Substitutions in a minibinder against a Mucilaginibacter heme oxygenase-like protein

Target sequence: MLAEQLKHDTLESHQALEKILITKIRAIRSTNDYINLLQLFYTYFGGLEKQMSTMLVSDILPDYHDRRKAASLAEDITALGATPAELAATGSLPVLGSVPAALGALYVIEGSTLGGQVISRMIAGQLTLPEQLGLSFFTGYGAETQPMWQKFKNSINGLALTPEEALAMIDAARETFVKFKKWMDSHG

Starting minibinder sequence: NSESSEERVEEVKEEVEEEIERRAKKGPMSPDQLVEVAEEVVDQNGGFSEDDILFVLLWIVWVFN

A model of the two together, with the target as the first chain:
């Protein structure tokens, strides 16, 4: 099934990104350190989201508008007293030239909600943040995280893609992980 | 010693996966339940860095979803 193929074919790039991410998370000692992490996510995911906003993703994924958006990162940054930074330039992002490619990037964004459950608990423990301040993005769907992820995978698996379209989706997902790692390496 | 740490991490990942598979026979597990099992197994083995623990937790949540 396509969602299983996505997981398999992106495993290496996913783990490479996670190793960098873990280092940054474990290094957080202040609210400002956490704001810097939020800015990395906001500028990168927001840049991807901006590309998607010019495409008809909801034609293929009817619940796209229910999905977590970069606005929650901007809200977290603002709640912690900072201003959201400028979105990543298109040259720093994967090129999303088709809706299947956009869904590949969205696979990475939606998959991060699973890790967000662990990350939000870690951040809350490392910092004394009042009443979950600045944690809305990583909290994501909360208790609905697994159902929302399963629904996304079911949508992917239900698509009737040509081999070329499926490859474009997988390549976009892989490139999303690779360029996010590069983004974190160059801006951390 | 990073190679030795990597071998230990891979071994504990397998042990956690086996334990989760045993418990999952009673029904699906939430991300919180997966994390709890992983923490129990990692604690029983001991000697892991906080970075390695976080890596195992993220891996387990991902693999079983």

All structures and binding outcomes described here are computed predictions, and none has been measured.

1. The predicted effect of E39G, L57D and V63I on binding, judged against the starting sequence (our first working design), is neutral. The binder's Leu57 packs against the target's Val118, which Asp57 only grazes, and Gly39 gives up a faint contact with the target's Arg121. Ile63 keeps the hydrogen bond to the target's Lys7, as it can because the bond uses the backbone. New contacts with the target's Gln15 and Gln146 may offset the losses. The substitutions are not kept.

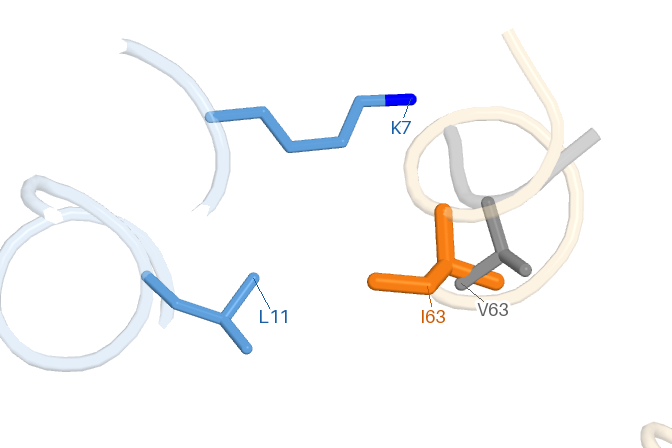
V63I beside the target's Lys7 and Leu11, with the old side chain in gray, the new one in orange and target residues in blue. In every panel, a dashed line is a polar contact in that particular model; only those that persist from model to model count as bonds in the text.

2. In the modelled complex, the F55Y variant binds more favorably than the working design. Tyrosine adds a hydroxyl to the ring at binder position 55, in helix 3. Both rings rest on the target's Ile22 and no new hydrogen bond appears, so the contacts do not explain the gain. Tyr55 is carried forward.

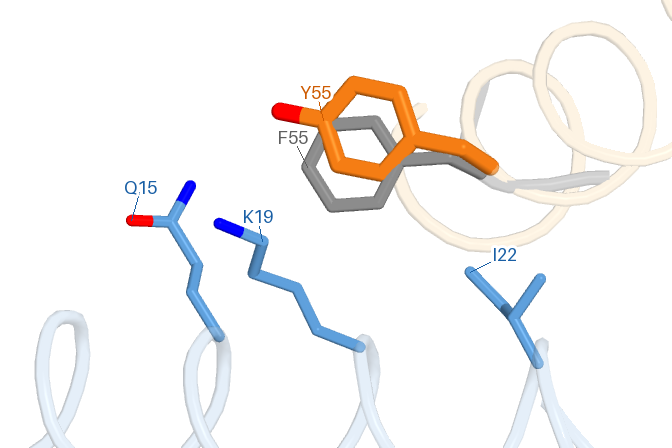
F55Y with the target's Gln15, Lys19 and Ile22.

3. Next come E50M and L58V, which are predicted to reduce binding sharply. In the working design, binder Glu50 lies against the target's Arg26, and binder Leu58 sits among the target's Glu18, Ile22, Gly115 and Val118. The variant cannot be placed reliably on the target, so there are no new contacts to read. Valine is shorter and less suited to a helix, and may underfill this largely nonpolar pocket, but the two substitutions are not separated. Both are dropped.

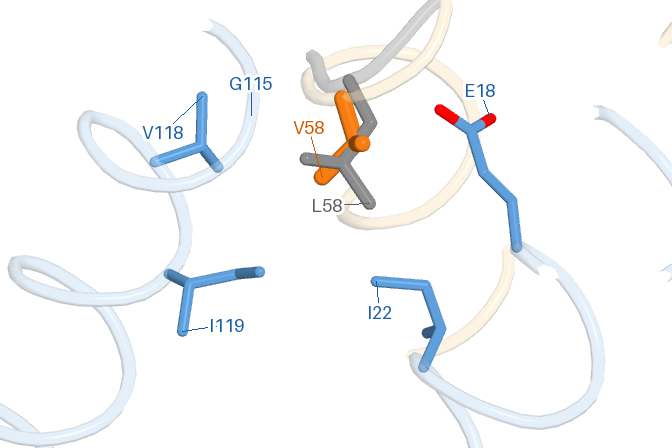
L58V with the target's Glu18, Ile22, Gly115, Val118 and Ile119.

4. For V42I, L58F and V63E, the computed effect on binding is an improvement. Binder Phe58 keeps all of leucine's partners and also reaches the target's Leu21, Ile25 and Ile119. Position 42 has no lasting contact with the target either way, and Glu63 retains the backbone hydrogen bond to the target's Lys7. Elsewhere, binder Val35 and Val61 gain packing while Leu54 and Tyr55 lose some. Better filling of the pocket is a plausible cause, though no substitution is tested alone. All three enter the working design.

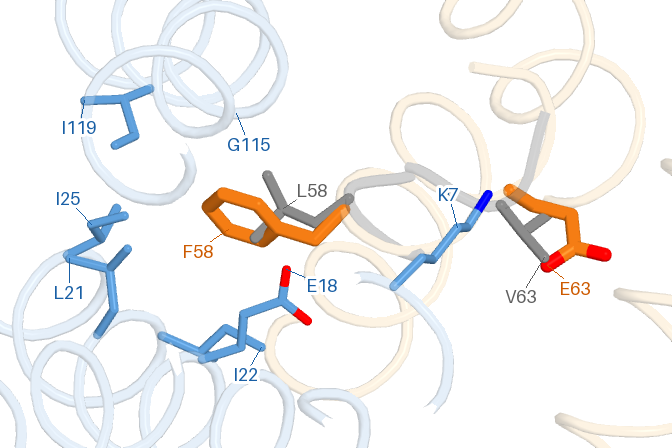
L58F and V63E with the target's Lys7, Glu18, Leu21, Ile22, Ile25, Gly115 and Ile119.

5. The W62D variant is modelled as binding less favorably than the working design. The large ring of binder Trp62, near the end of helix 3, packs against the target's Lys7, His14, Tyr107, Gly111, Leu114 and Trp149. Aspartate keeps only the backbone hydrogen bond to Lys7 and puts a negative charge near the target's Glu18. Lost packing and charge repulsion probably both contribute, and a salt bridge gained between binder Asp32 and target Arg121 does not make up for them. Trp62 stays.

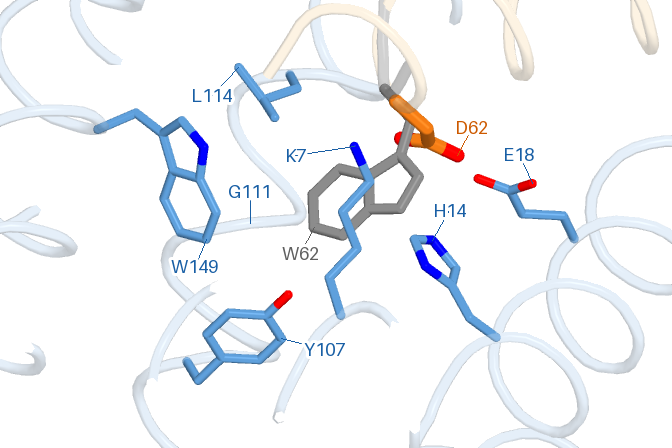
W62D with the target's Lys7, His14, Glu18, Tyr107, Gly111, Leu114 and Trp149.

6. With P31E, the prediction is reduced binding. Binder Pro31, in helix 2, rests on the target's Gln117, whereas Glu31 lies against the target's Gln146. The Asp32 salt bridge to the target's Arg121 appears again, and binder Asn65 gains contacts with Gln146, yet the variant still falls behind. A charged group may be costly to shield from water here without an opposite charge to pair with. The working design is unchanged.

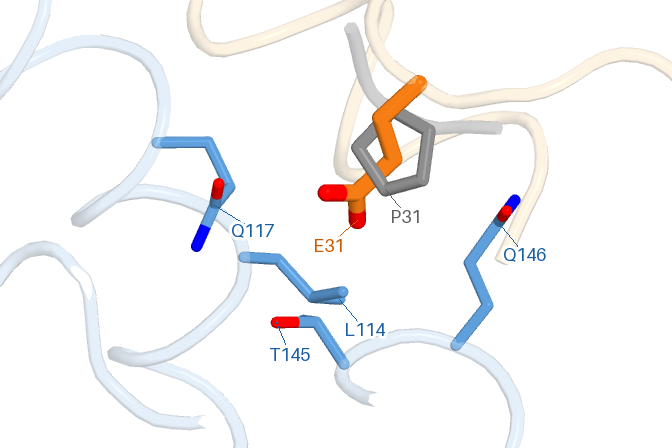
P31E with the target's Leu114, Gln117, Thr145 and Gln146.

7. The expected effect of E17F and P31L, judged against the working design, is improved binding. Binder Leu31 keeps proline's contact with the target's Gln117, extends to Leu114, Thr145 and Gln146, and makes a backbone hydrogen bond to Gln146. Binder Met29 and Asn65 also hydrogen bond to that glutamine, and Leu54 recovers its packing on the target's Ile25. Leucine offers a larger nonpolar surface than proline without glutamate's charge, which seems to suit this patch. Position 17, in helix 1, stays clear of the target, but an indirect contribution cannot be excluded. Both substitutions are carried forward.

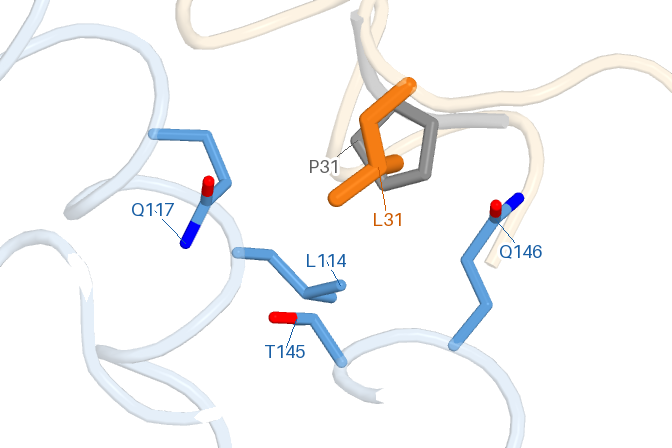
P31L with the target's Leu114, Gln117, Thr145 and Gln146.

8. In the computed complex, the variant with E7A and I20V binds about as favorably as the working design. Both positions lie in the binder's helix 1, and neither holds a contact with the target before or after. Trimming these side chains appears to leave the interface undisturbed. Neither substitution is kept.

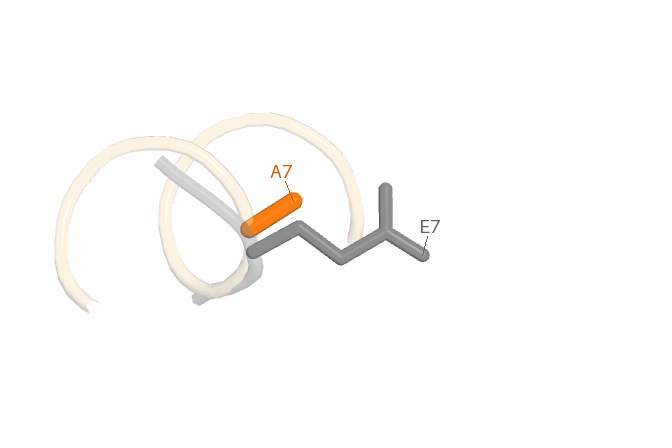
E7A, with no target residue near enough to be drawn.

9. Pairing E7A with W59Q is predicted to weaken binding. Binder position 7 again stays away from the target. Trp59, in helix 3, has no stable target contact, while Gln59 hydrogen bonds to the target's Gln15, and binder Trp62 gains a hydrogen bond to the target's His14. These added bonds do not account for a loss. Since E7A was tolerated in variant 8, suspicion falls on W59Q. The pair is dropped.

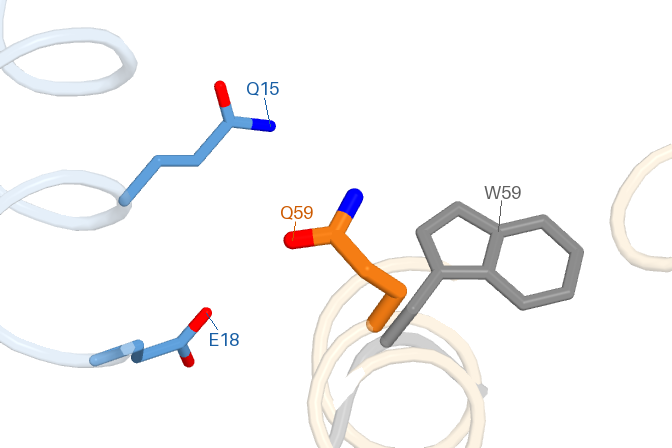
W59Q with the target's Gln15 and Glu18.

10. The predicted effect of N65H on binding is a large reduction. Asn65, the binder's last residue, packs on the target's Leu114, hydrogen bonds to Gln146, and makes backbone hydrogen bonds to Trp149 and Lys153. Histidine preserves all of these and adds packing on Gln146. However, binder Leu54 loses the target's Ile25, and binder Glu63 loses its bond to the target's Lys7. The bulkier ring may shift how helix 3 sits, although the contacts only partly explain so large a drop. Asn65 stays.

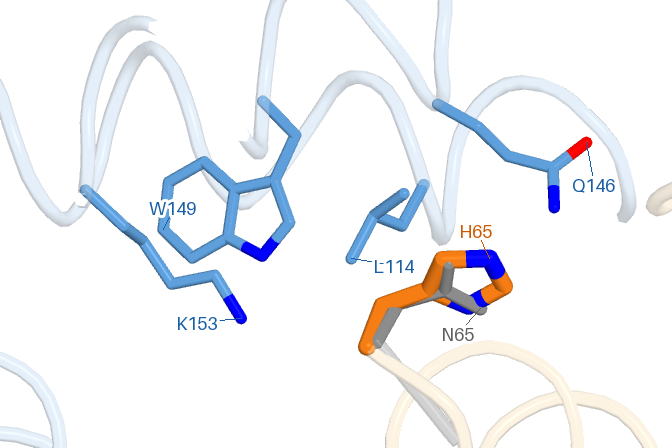
N65H with the target's Leu114, Gln146, Trp149 and Lys153.

11. When modelled with the target, the variant with M29D and F58W binds far less favorably than the working design. Binder Met29, in a loop, makes a backbone hydrogen bond to the target's Gln146, which Asp29 scarcely reaches. Trp58 still occupies the pocket, picking up the target's Leu21 but losing Val118. Binder Val61 also loses Val118, and Glu63 lets go of the target's Lys7. Tryptophan may be too large to let the helix settle, though the loop substitution could be responsible too. Both are discarded.

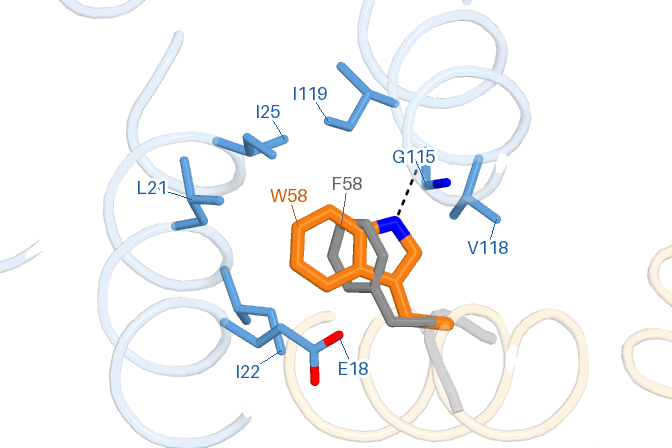
F58W with the target's Glu18, Leu21, Ile22, Ile25, Gly115, Val118 and Ile119.

12. Now W59Q is tried alone, and the prediction is reduced binding. Binder Gln59 hydrogen bonds to the target's Gln15 and Glu18, where tryptophan makes no lasting contact. This substitution is therefore enough to cause a predicted loss, even though it adds bonds. Exposed hydrogen bonds often gain little because they replace bonds to water, and Trp59 may support the binder's own structure, but the contacts do not settle the reason. Trp59 is retained.

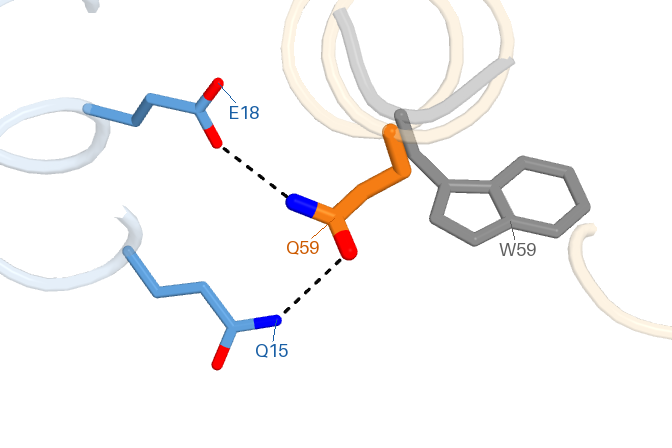
W59Q with the target's Gln15 and Glu18.

13. The computed effect of K25A, W59Q and V61L is a reduction in binding. Binder position 25 makes no stable target contact, and Gln59 again bonds to the target's Gln15 and Glu18. Binder Val61 packs on the target's Leu114 and Val118, which the longer Leu61 only brushes. Binder Val35, Leu54 and Phe58 also lose contacts, while Tyr55 and Trp62 gain some. Leucine seems a looser fit, but W59Q already produces a loss alone, so the cost of V61L is unknown. None is kept.

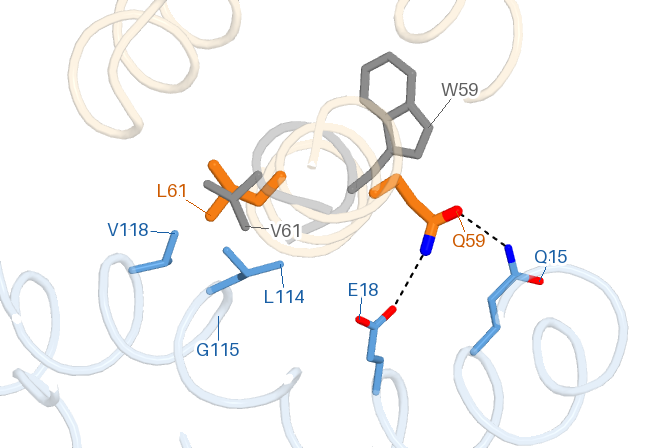
V61L and W59Q with the target's Gln15, Glu18, Leu114, Gly115 and Val118.

14. In the model, the S4E variant binds about as favorably as the working design. Position 4 lies near the start of the binder's helix 1, where neither serine nor glutamate engages the target. The added charge is presumably too distant to matter. Ser4 remains.

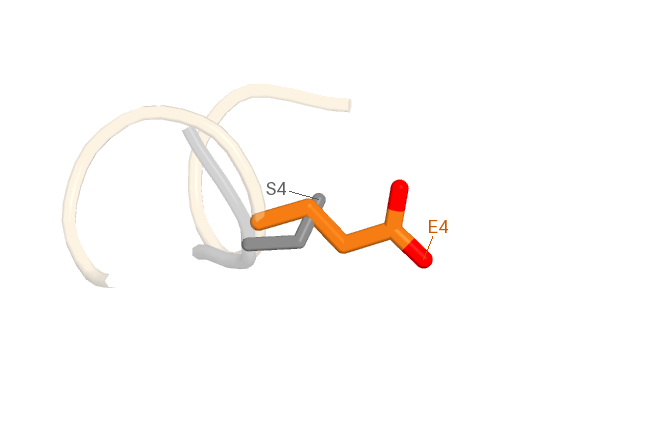
S4E, with no target residue within drawing range.

15. Together, S30T, W59Q and F64N are predicted to reduce binding greatly. Serine and threonine at binder position 30 both just skim the target's Gln146, and Gln59 makes its familiar bonds to the target's Gln15 and Glu18. Neither Phe64 nor Asn64 holds a target contact. The loss exceeds that of W59Q alone, which suggests an added cost from S30T or F64N that the contacts do not reveal. Removing two aromatic side chains from helix 3 might weaken the binder's own packing. All three are dropped.

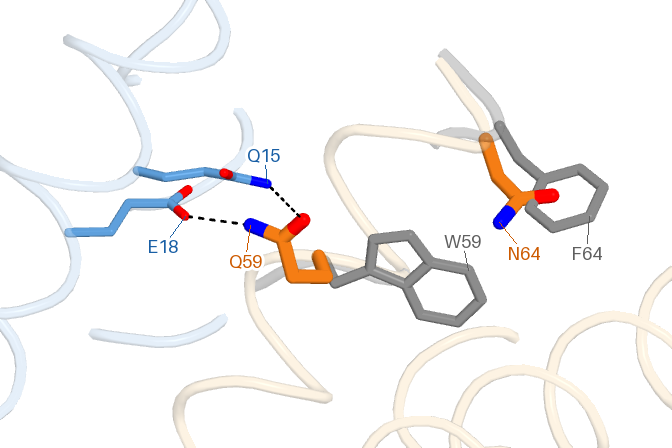
W59Q and F64N with the target's Gln15 and Glu18.

16. The predicted effect of E50V, judged against the working design, is neutral. Binder Val50 packs against the target's Arg26 as Glu50 does, so the negative charge appears dispensable. It is the neighboring Asp51 that supplies the salt bridge. Binder Glu63 loses its bond to the target's Lys7 with no evident cost. This tolerance also hints that L58V was the greater problem in variant 3, although methionine at position 50 is never tested alone. Glu50 stays.

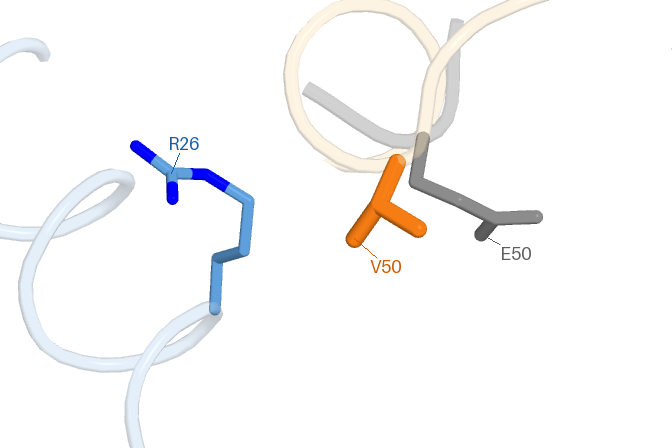
E50V with the target's Arg26.

The best design overall is variant 7, which carries E17F, P31L, V42I, F55Y, L58F and V63E. It is predicted to bind far better than the starting design, and its interface is modelled with confidence.

Final minibinder sequence: NSESSEERVEEVKEEVFEEIERRAKKGPMSLDQLVEVAEEVIDQNGGFSEDDILYVLFWIVWEFN

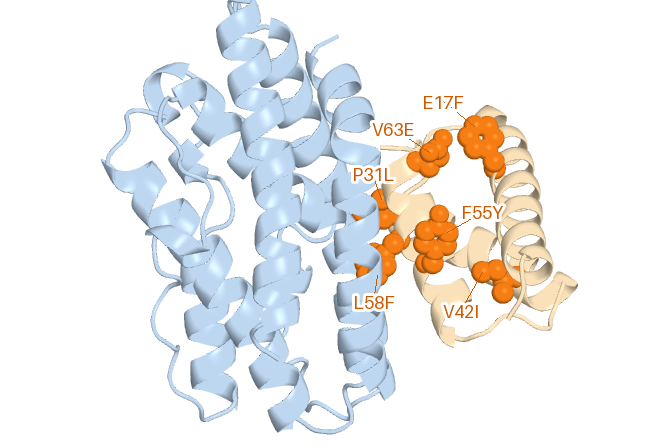
The whole final complex, with the target in pale blue, the binder in pale orange and the side chains that differ from the start as orange spheres.

For this target, the predictions favor a binder whose helix 3 presents well-fitted nonpolar side chains. Phenylalanine at position 58 fills the pocket around the target's Ile22, Ile25, Val118 and Ile119, supported by binder Leu54, Leu57 and Val61, and tyrosine is preferred over phenylalanine at 55. Tryptophan at 62 covers the patch around the target's Tyr107, Leu114 and Trp149. From helix 2, leucine at 31 spans the target's Leu114, Gln117, Thr145 and Gln146. The choices at 31 and 58 arrived with other substitutions, so their individual merit is inferred.

Polar contacts complete the modelled interface. Binder Asp51 and Glu39 pair with the target's Arg26 and Arg121, respectively, and a compact asparagine at 65 bonds to the target's Gln146, Trp149 and Lys153. Binder position 50 tolerates valine, and the positions tried in helix 1 mostly appear permissive.

The predictions argue against glutamate at binder position 31, aspartate at 62, histidine at 65 and glutamine in place of Trp59. Less directly, they disfavor both the smaller valine and the larger tryptophan at 58. Overall, they favor side chains matched in size and polarity to each site, and an extra hydrogen bond is not by itself a sign of better predicted binding.